# Fitting a minibinder to a DUF4325 domain-containing protein

The target is a DUF4325 domain-containing protein.

Target sequence: MVTLTIKELIKNFSNDNEAGEILFEQLRHHFNTNTVVTISFKGISEVSSSFVNSAFINLLSYYNFDFIKNQLKIINSTKQINDLIKQRFSFEVSKQATT

Starting binder sequence: SKTMAERVREFLENPNITFESLLRAMREFMRYVRENGADEEDRKAGKALYKAYAVHLWVDGPEPDEELAAFRERLLQ

Predicted structure:
């Protein structure tokens, strides 16, 4: 298990798709070695849809949700961050169930 | 008139979904299935409901209970 603090990992956190891609690549690295990853949002009060899509939703192109929920943990998030992650994931994951 | 599956899909498109509203929707869906059975579209809708619930539970939900385990089992058949 590893803990990645976004503001330590991503110099000058830009809250966009570029920052999300950096995090996505780190997550894929650890997922491919079957390492549980805890992501800390310490110091970040809100995120954009571009960041969430690039970092987290893009994982659904490579892993099913059951794998993601067991391998990815989130701490020190805010209500805005949680609500956006829930909205984006539930839409995408529930849509897969109806196709 | 809308089918149960159509009502579920419309509910899931609402950005204001909460853990509590998901539970209410799942309970309503289970009552419907118990009283009417489930066709293929109903089963897809139930799976979508459960998956939305699973996301909410994963991010910041409480521990699941026995009713939710039964819901999962019935919908994943």
């Amino acid at each position: 298990m590893v803990t990645l603090t976004i503001k330590e990992l991503i110099k000058n956190f830009s809250n966009d798709n570029e920052a999300g891609e950096i995090l996505f690549e780190q997550l894929r690295h650890h997922f491919n070695t079957n390492t549980v990853v805890t992501i800390s949002f310490k110091g970040i009060s809100e995120v954009s849809s571009s960041f969430v899509n690039s970092a987290f939703i893009n994982l659904l192109s490579y892993y099913n949700f059951d794998f993601i929920k067991n391998q990815l943990k989130i701490i020190n998030s805010t209500k805005q961050i949680n609500d956006l992650i829930k909205q984006r994931f539930s839409f995408e994951v529930s849509k897969q169930a109806t196709t | 008139s809308k089918t149960m599956a159509e009502r579920v899909r419309e509910f899931l498109e609402n950005p204001n979904i909460t853990f509590e509203s998901l539970l209410r929707a799942m309970r309503e869906f289970m009552r419907y299935v118990r009283e009417n059975g489930a066709d293929e579209e109903d089963r897809k809708a139930g799976k979508a409901l459960y998956k939305a619930y699973a996301v909410h539970l994963w991010v910041d939900g409480p521990e699941p209970d026995e009713e939710l385990a039964a819901f999962r089992e019935r919908l994943l058949q």

Every structure and binding effect described here is computed rather than measured.

## Helix 3, from Ala52 to Asp60

With the starting binder as the reference, what does Val55Leu do?

Prediction: The variant binds far more weakly. Val55, on the binder's third helix, nestles against the target's Phe65, Lys86, Phe89, Ser90 and Val93. With leucine there, no reliable bound arrangement emerges. Both side chains are hydrophobic, so the likely difficulty is leucine's extra carbon and different branching.

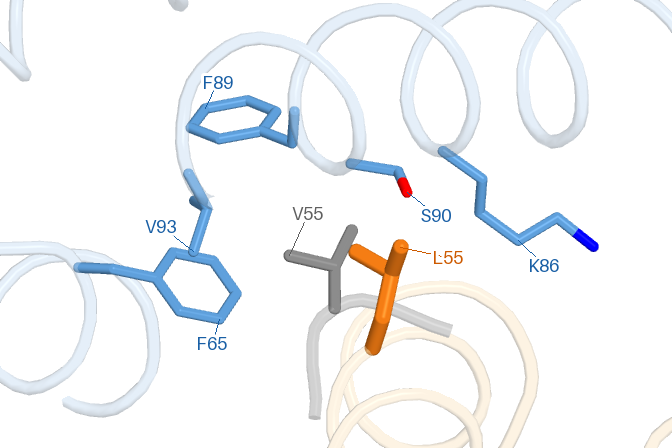
Val55Leu, with the old side chain in gray, the new one in orange, and target residues Phe65, Lys86, Phe89, Ser90 and Val93 in blue. These views use one predicted model apiece and draw its polar contacts as dashes; a bond that most other predictions lack is treated as absent in the text.

How does His56Trp, one position along, fare?

Prediction: It diminishes binding. Histidine rests against the target's Lys86, and so does tryptophan. The larger ring finds no additional partner, though the contacts alone do not explain the decline.

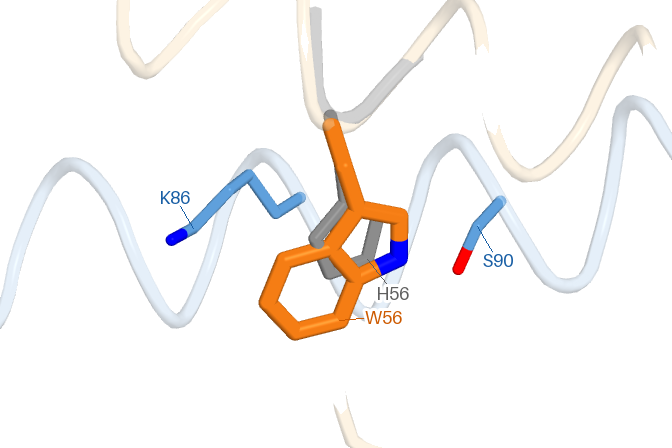
His56Trp beside target residues Lys86 and Ser90.

What happens with the pair His56Asp/Val59Gln?

Prediction: Binding is far worse. In the reference, both binder residues touch the target's Lys86, and Val59 also meets its Asn82. The variant cannot be placed on the target with confidence. Both substitutions make this face more polar, but this step cannot separate their effects.

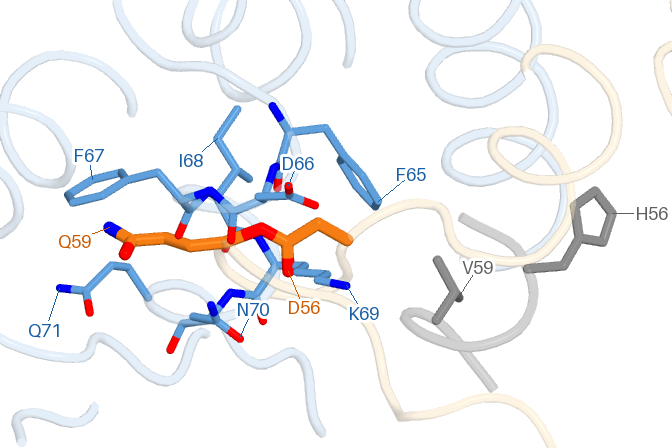
His56Asp/Val59Gln laid onto the reference pose, with target residues Phe65 through Gln71.

What does His56Asp do alone?

Prediction: It also greatly diminishes binding. Again there is no dependable pose, so a large loss does not require Val59Gln. An acid near the target's Lys86 may sound attractive, but lysine has a long hydrocarbon stem as well as a charged tip. Aspartate may cover that stem poorly, and it adds negative charge one turn from the binder's Asp60.

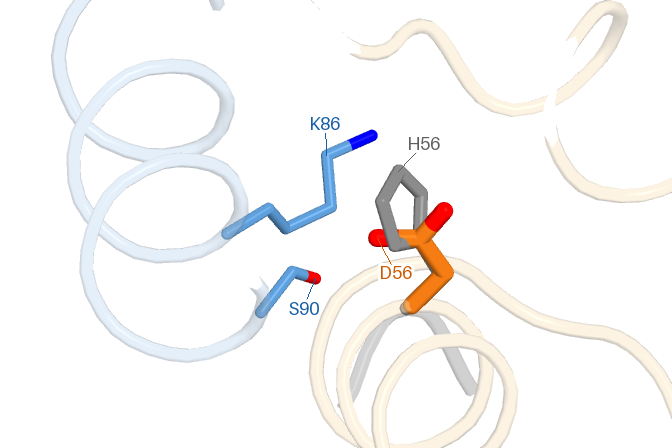
His56Asp with target residues Lys86 and Ser90.

How does Ala52Ser/Asp60Tyr compare with the reference?

Prediction: It binds worse. The binder's Ala52 grazes the target's Ser90 and Ser94, while serine grazes only Ser90. Tyr60 gives up aspartate's salt bridge to the target's Lys86, instead lying against Asn82 and Lys86 and hydrogen bonding to Asp83. Elsewhere, the binder's Ile17 backbone gains a hydrogen bond to Lys86, and His56 loses its contact there. The new bonds may not repay the lost charge pair, although Ser52 could also contribute.

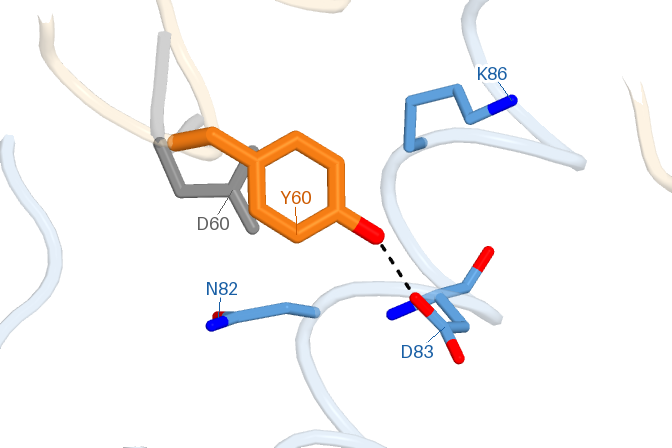
Asp60Tyr with target residues Asn82, Asp83 and Lys86.

What is the effect of Lys44Arg/Asp60Gln?

Prediction: The pair diminishes binding. Lys44, earlier on helix 3, brushes the target's Ala97 and Thr98, whereas arginine brushes only Ala97. Gln60 still touches the target's Lys86, but a neutral amide cannot form a salt bridge. Both variants at position 60 lose that bridge, which suggests that it matters, though neither tests it alone.

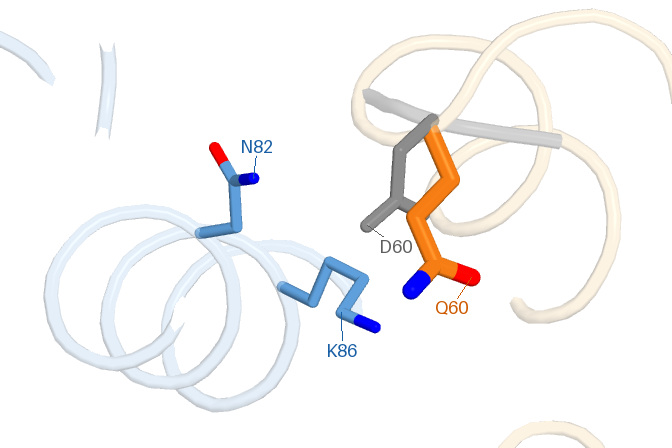
Asp60Gln beside target residues Asn82 and Lys86.

Back at position 55, what does Val55Ser do?

Prediction: The design binds much more weakly. No convincing complex remains. Serine is small and polar, so it probably leaves the target's Phe65, Phe89 and Val93 poorly covered while putting a hydroxyl in largely oily surroundings.

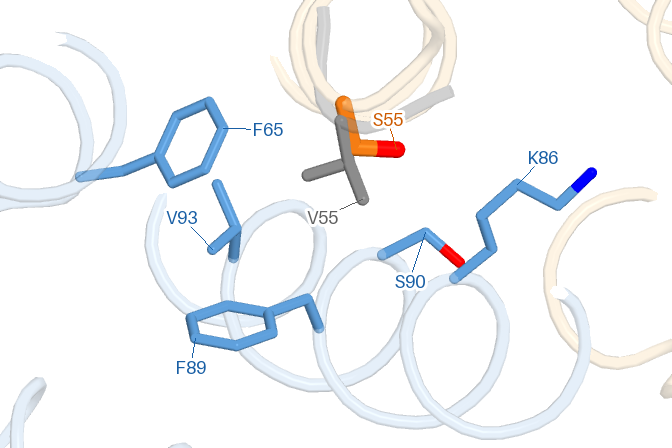
Val55Ser laid onto the reference pose, among target residues Phe65, Lys86, Phe89, Ser90 and Val93.

## Along the target helix, from Ser90 to Thr98

What comes of Ala52Val?

Prediction: It boosts binding, and this variant becomes the reference. Where alanine only skims the target's Ser90 and Ser94, valine settles against Ser90. Its two extra methyl groups plausibly fill a gap between the helices. The binder's Val55 loses its own contact with Ser90 but keeps its other partners.

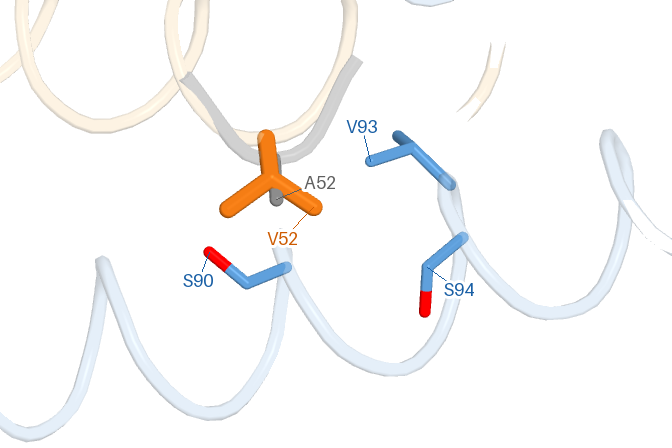
Ala52Val with target residues Ser90, Val93 and Ser94.

With Val52 in place, how does Ala45Val fare?

Prediction: The design binds more tightly, and Val45 joins the reference. Ala45, on helix 3, has no steady target contact, and valine only just reaches the target's Thr98. However, Arg9 on the binder's first helix gains a hydrogen bond to the Thr98 backbone. The benefit may therefore be partly indirect, through a small adjustment in how the partners sit.

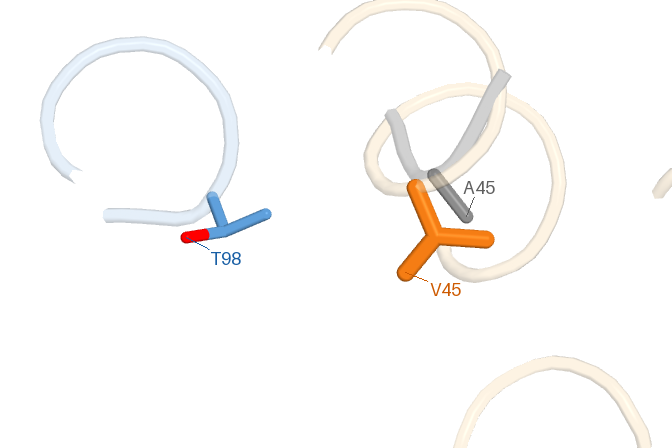
Ala45Val near target residue Thr98.

What does Lys44Arg/Val55Arg do to this reference?

Prediction: Binding diminishes sharply. The reference has a light touch from Lys44 to the target's Ala97 and Thr98, and Val55 against its Phe65, Lys86, Phe89 and Val93. The variant has no trustworthy pose. A long, charged side chain in valine's place is the likelier cause, but this step changes two things at once.

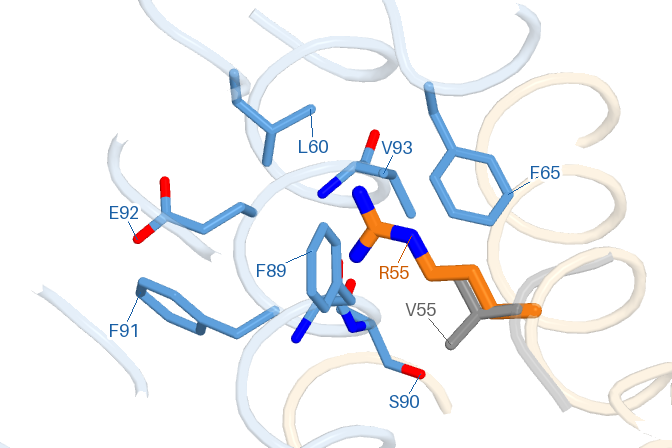
Val55Arg laid onto the reference pose, with target residues including Phe65, Phe89 and Val93.

How about Ala48Gly/Arg72Phe?

Prediction: It binds far better, and both substitutions enter the reference. On helix 3, Ala48 presses on the target's Ser94, while glycine lightly touches Ser94, Ala97 and Thr98. On helix 4, Arg72 grazes the target's Asp66, while phenylalanine has no steady target contact. Other binder residues also engage: Leu12 meets Ser94, and Lys47 meets Ala97.

Glycine usually costs helix stability, but removing a methyl group here may let the two proteins draw closer. Phe72 could instead act through the binder's own fold. Neither substitution is tested alone, so the credit belongs to the pair.

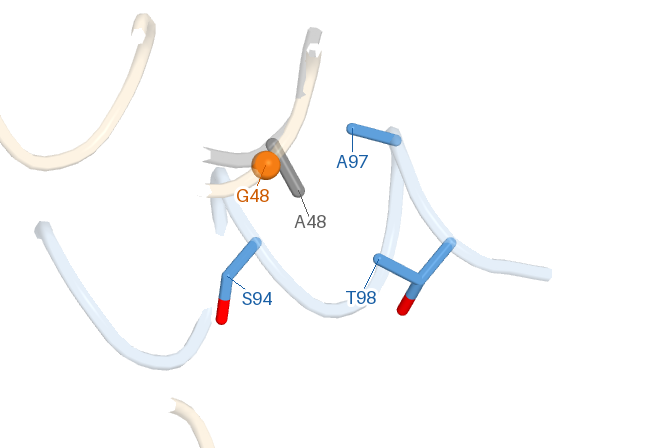
Ala48Gly with target residues Ser94, Ala97 and Thr98.

## The rim and the hydrophobic center

What does Lys47Arg change?

Prediction: Binding stays about the same, and the reference keeps lysine. Either side chain reaches from helix 3 to the target's Ala97. Alanine's methyl group offers no particular partner for arginine's charged tip.

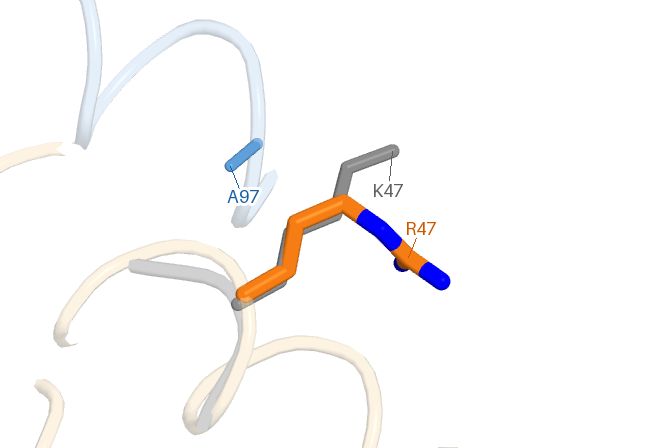
Lys47Arg beside target residue Ala97.

How does Val55Ser fare in the current reference?

Prediction: Once more, it binds far worse. Valine's contacts with the target's Phe65, Lys86, Phe89 and Val93 give way to an uncertain placement of the binder. The gains elsewhere apparently cannot make up for losing this nonpolar side chain.

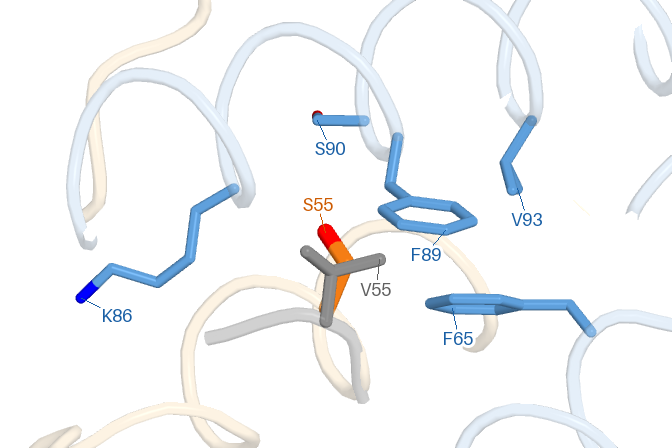
Val55Ser among target residues Phe65, Lys86, Phe89, Ser90 and Val93.

What about Pro15Trp, in a binder loop?

Prediction: Binding is essentially unchanged, so proline stays. Both residues make only glancing contact with the target's Gln87. Tryptophan's large ring seems to find little surface to cover here.

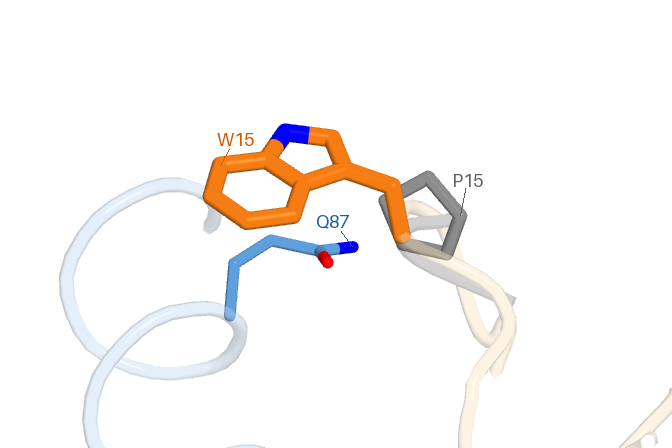
Pro15Trp near target residue Gln87.

What follows from the charge reversal Lys44Asp?

Prediction: The variant binds more weakly. Lysine's faint contacts with the target's Ala97 and Thr98 disappear. The binder also loses the hydrogen bond from Arg9 to Thr98 and the contact from Lys51 to Ala97. A residue that hardly meets the target may still help keep its neighbors in position.

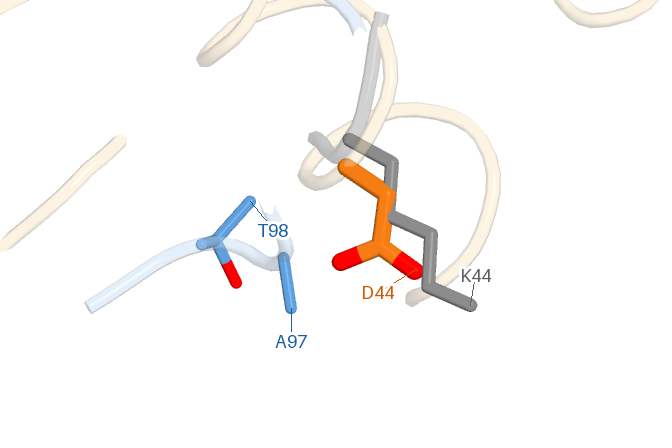
Lys44Asp with target residues Ala97 and Thr98.

How does Leu12Phe/Gly48Asp compare?

Prediction: It diminishes binding. Phe12, on helix 1, keeps leucine's contact with the target's Ser94, and Asp48 now presses on Ser94 too. Meanwhile, the binder's Arg9 loses its hydrogen bond to Thr98, and Lys47 and Lys51 both lose hold of Ala97. Added bulk may wedge this end of the interface open, though either substitution could be responsible.

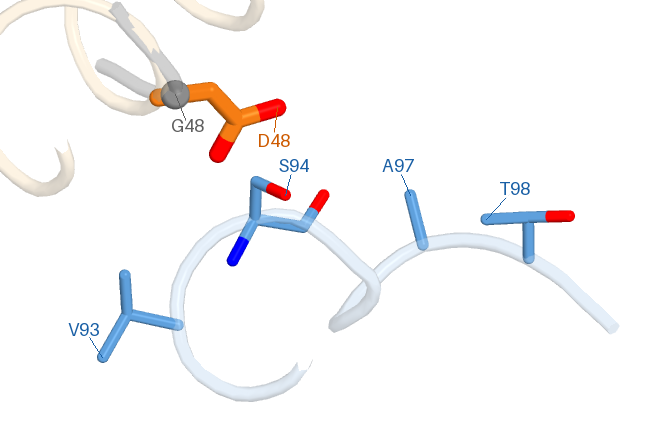
Gly48Asp with target residues Val93, Ser94, Ala97 and Thr98.

What does Lys47Gly do?

Prediction: Binding is about level, and the reference stands. Lysine's contact with the target's Ala97 shrinks to a light touch with glycine, suggesting that this side chain contributes little.

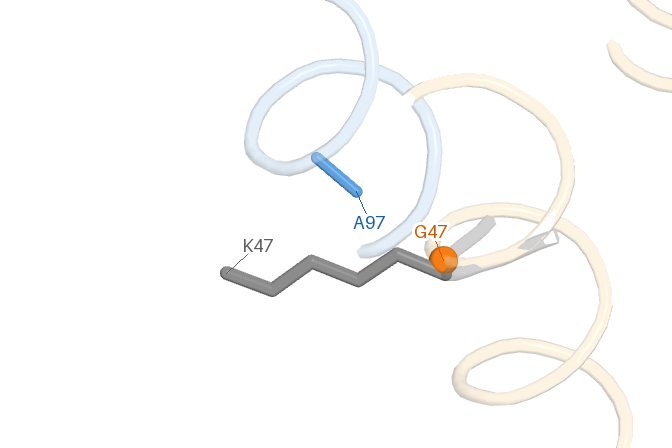
Lys47Gly near target residue Ala97.

And Lys47Ile, at the same position?

Prediction: It binds about as well as the reference, which again keeps lysine. Isoleucine preserves the contact with the target's Ala97. Charged, branched and absent side chains all behave similarly here, so a contact need not be an important one.

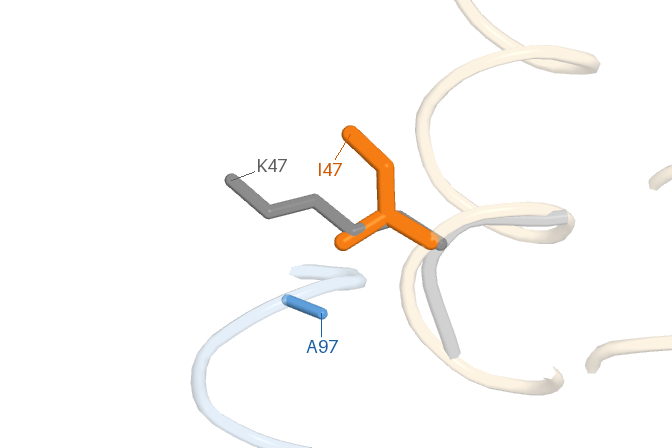
Lys47Ile beside target residue Ala97.

What is the effect of Val55Arg on its own?

Prediction: It binds far more weakly, and valine stays. There is no reliable pose even with Lys44 untouched. Arginine is probably too long and too polar for valine's place against the target's Phe65, Lys86, Phe89 and Val93.

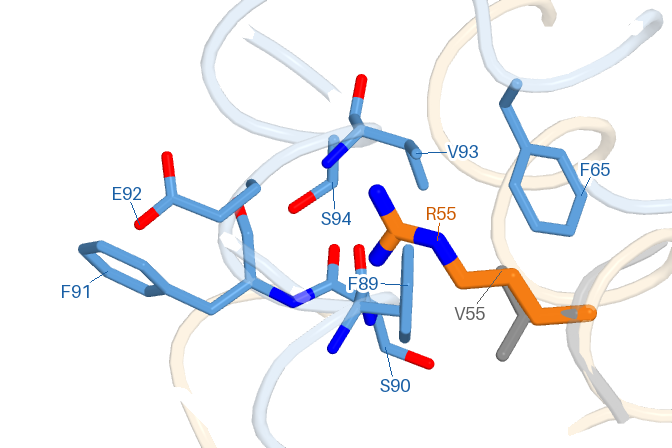
Val55Arg laid onto the reference pose, with target residues including Phe65, Phe89, Ser90 and Val93.

## The whole interface

The best design in this series carries Ala45Val/Ala48Gly/Ala52Val/Arg72Phe. It is predicted to bind far better than the start, with a confidently modelled interface.

Final binder sequence: SKTMAERVREFLENPNITFESLLRAMREFMRYVRENGADEEDRKVGKGLYKVYAVHLWVDGPEPDEELAAFFERLLQ

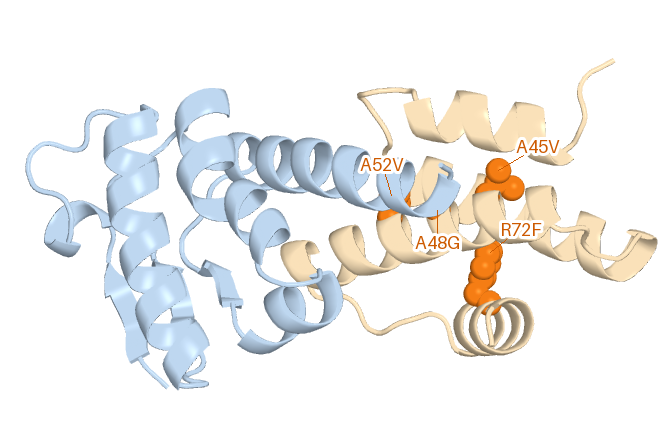
The final complex, with the target in pale blue, the binder in pale orange, and side chains that differ from the start as orange spheres.

The predictions favor a binder whose third helix fits closely against the target's hydrophobic patch around Phe65 and Phe89. Binder position 55 needs a compact nonpolar side chain: valine is strongly preferred over leucine, serine and arginine. Nearby, the binder's Trp58 contacts the target's Phe65, Ile68, Lys69, Leu72, Ile74, Ile85 and Phe89 and hydrogen bonds to the Leu72 backbone. It looks like an anchor, though no step varies it.

Around the target's Lys86, the predictions favor keeping the binder's His56, Val59 and salt-bridging Asp60, with the most direct evidence for histidine. Along the target's Ser90 to Thr98, they favor valines at binder positions 52 and 45, and Gly48 together with Phe72. Binder positions 15 and 47 tolerate the substitutions tried. The changes to avoid are replacing Val55, putting aspartate or tryptophan at 56 or aspartate at 44, and, less certainly, removing the charge at 60 or adding bulk at 12 and 48 together.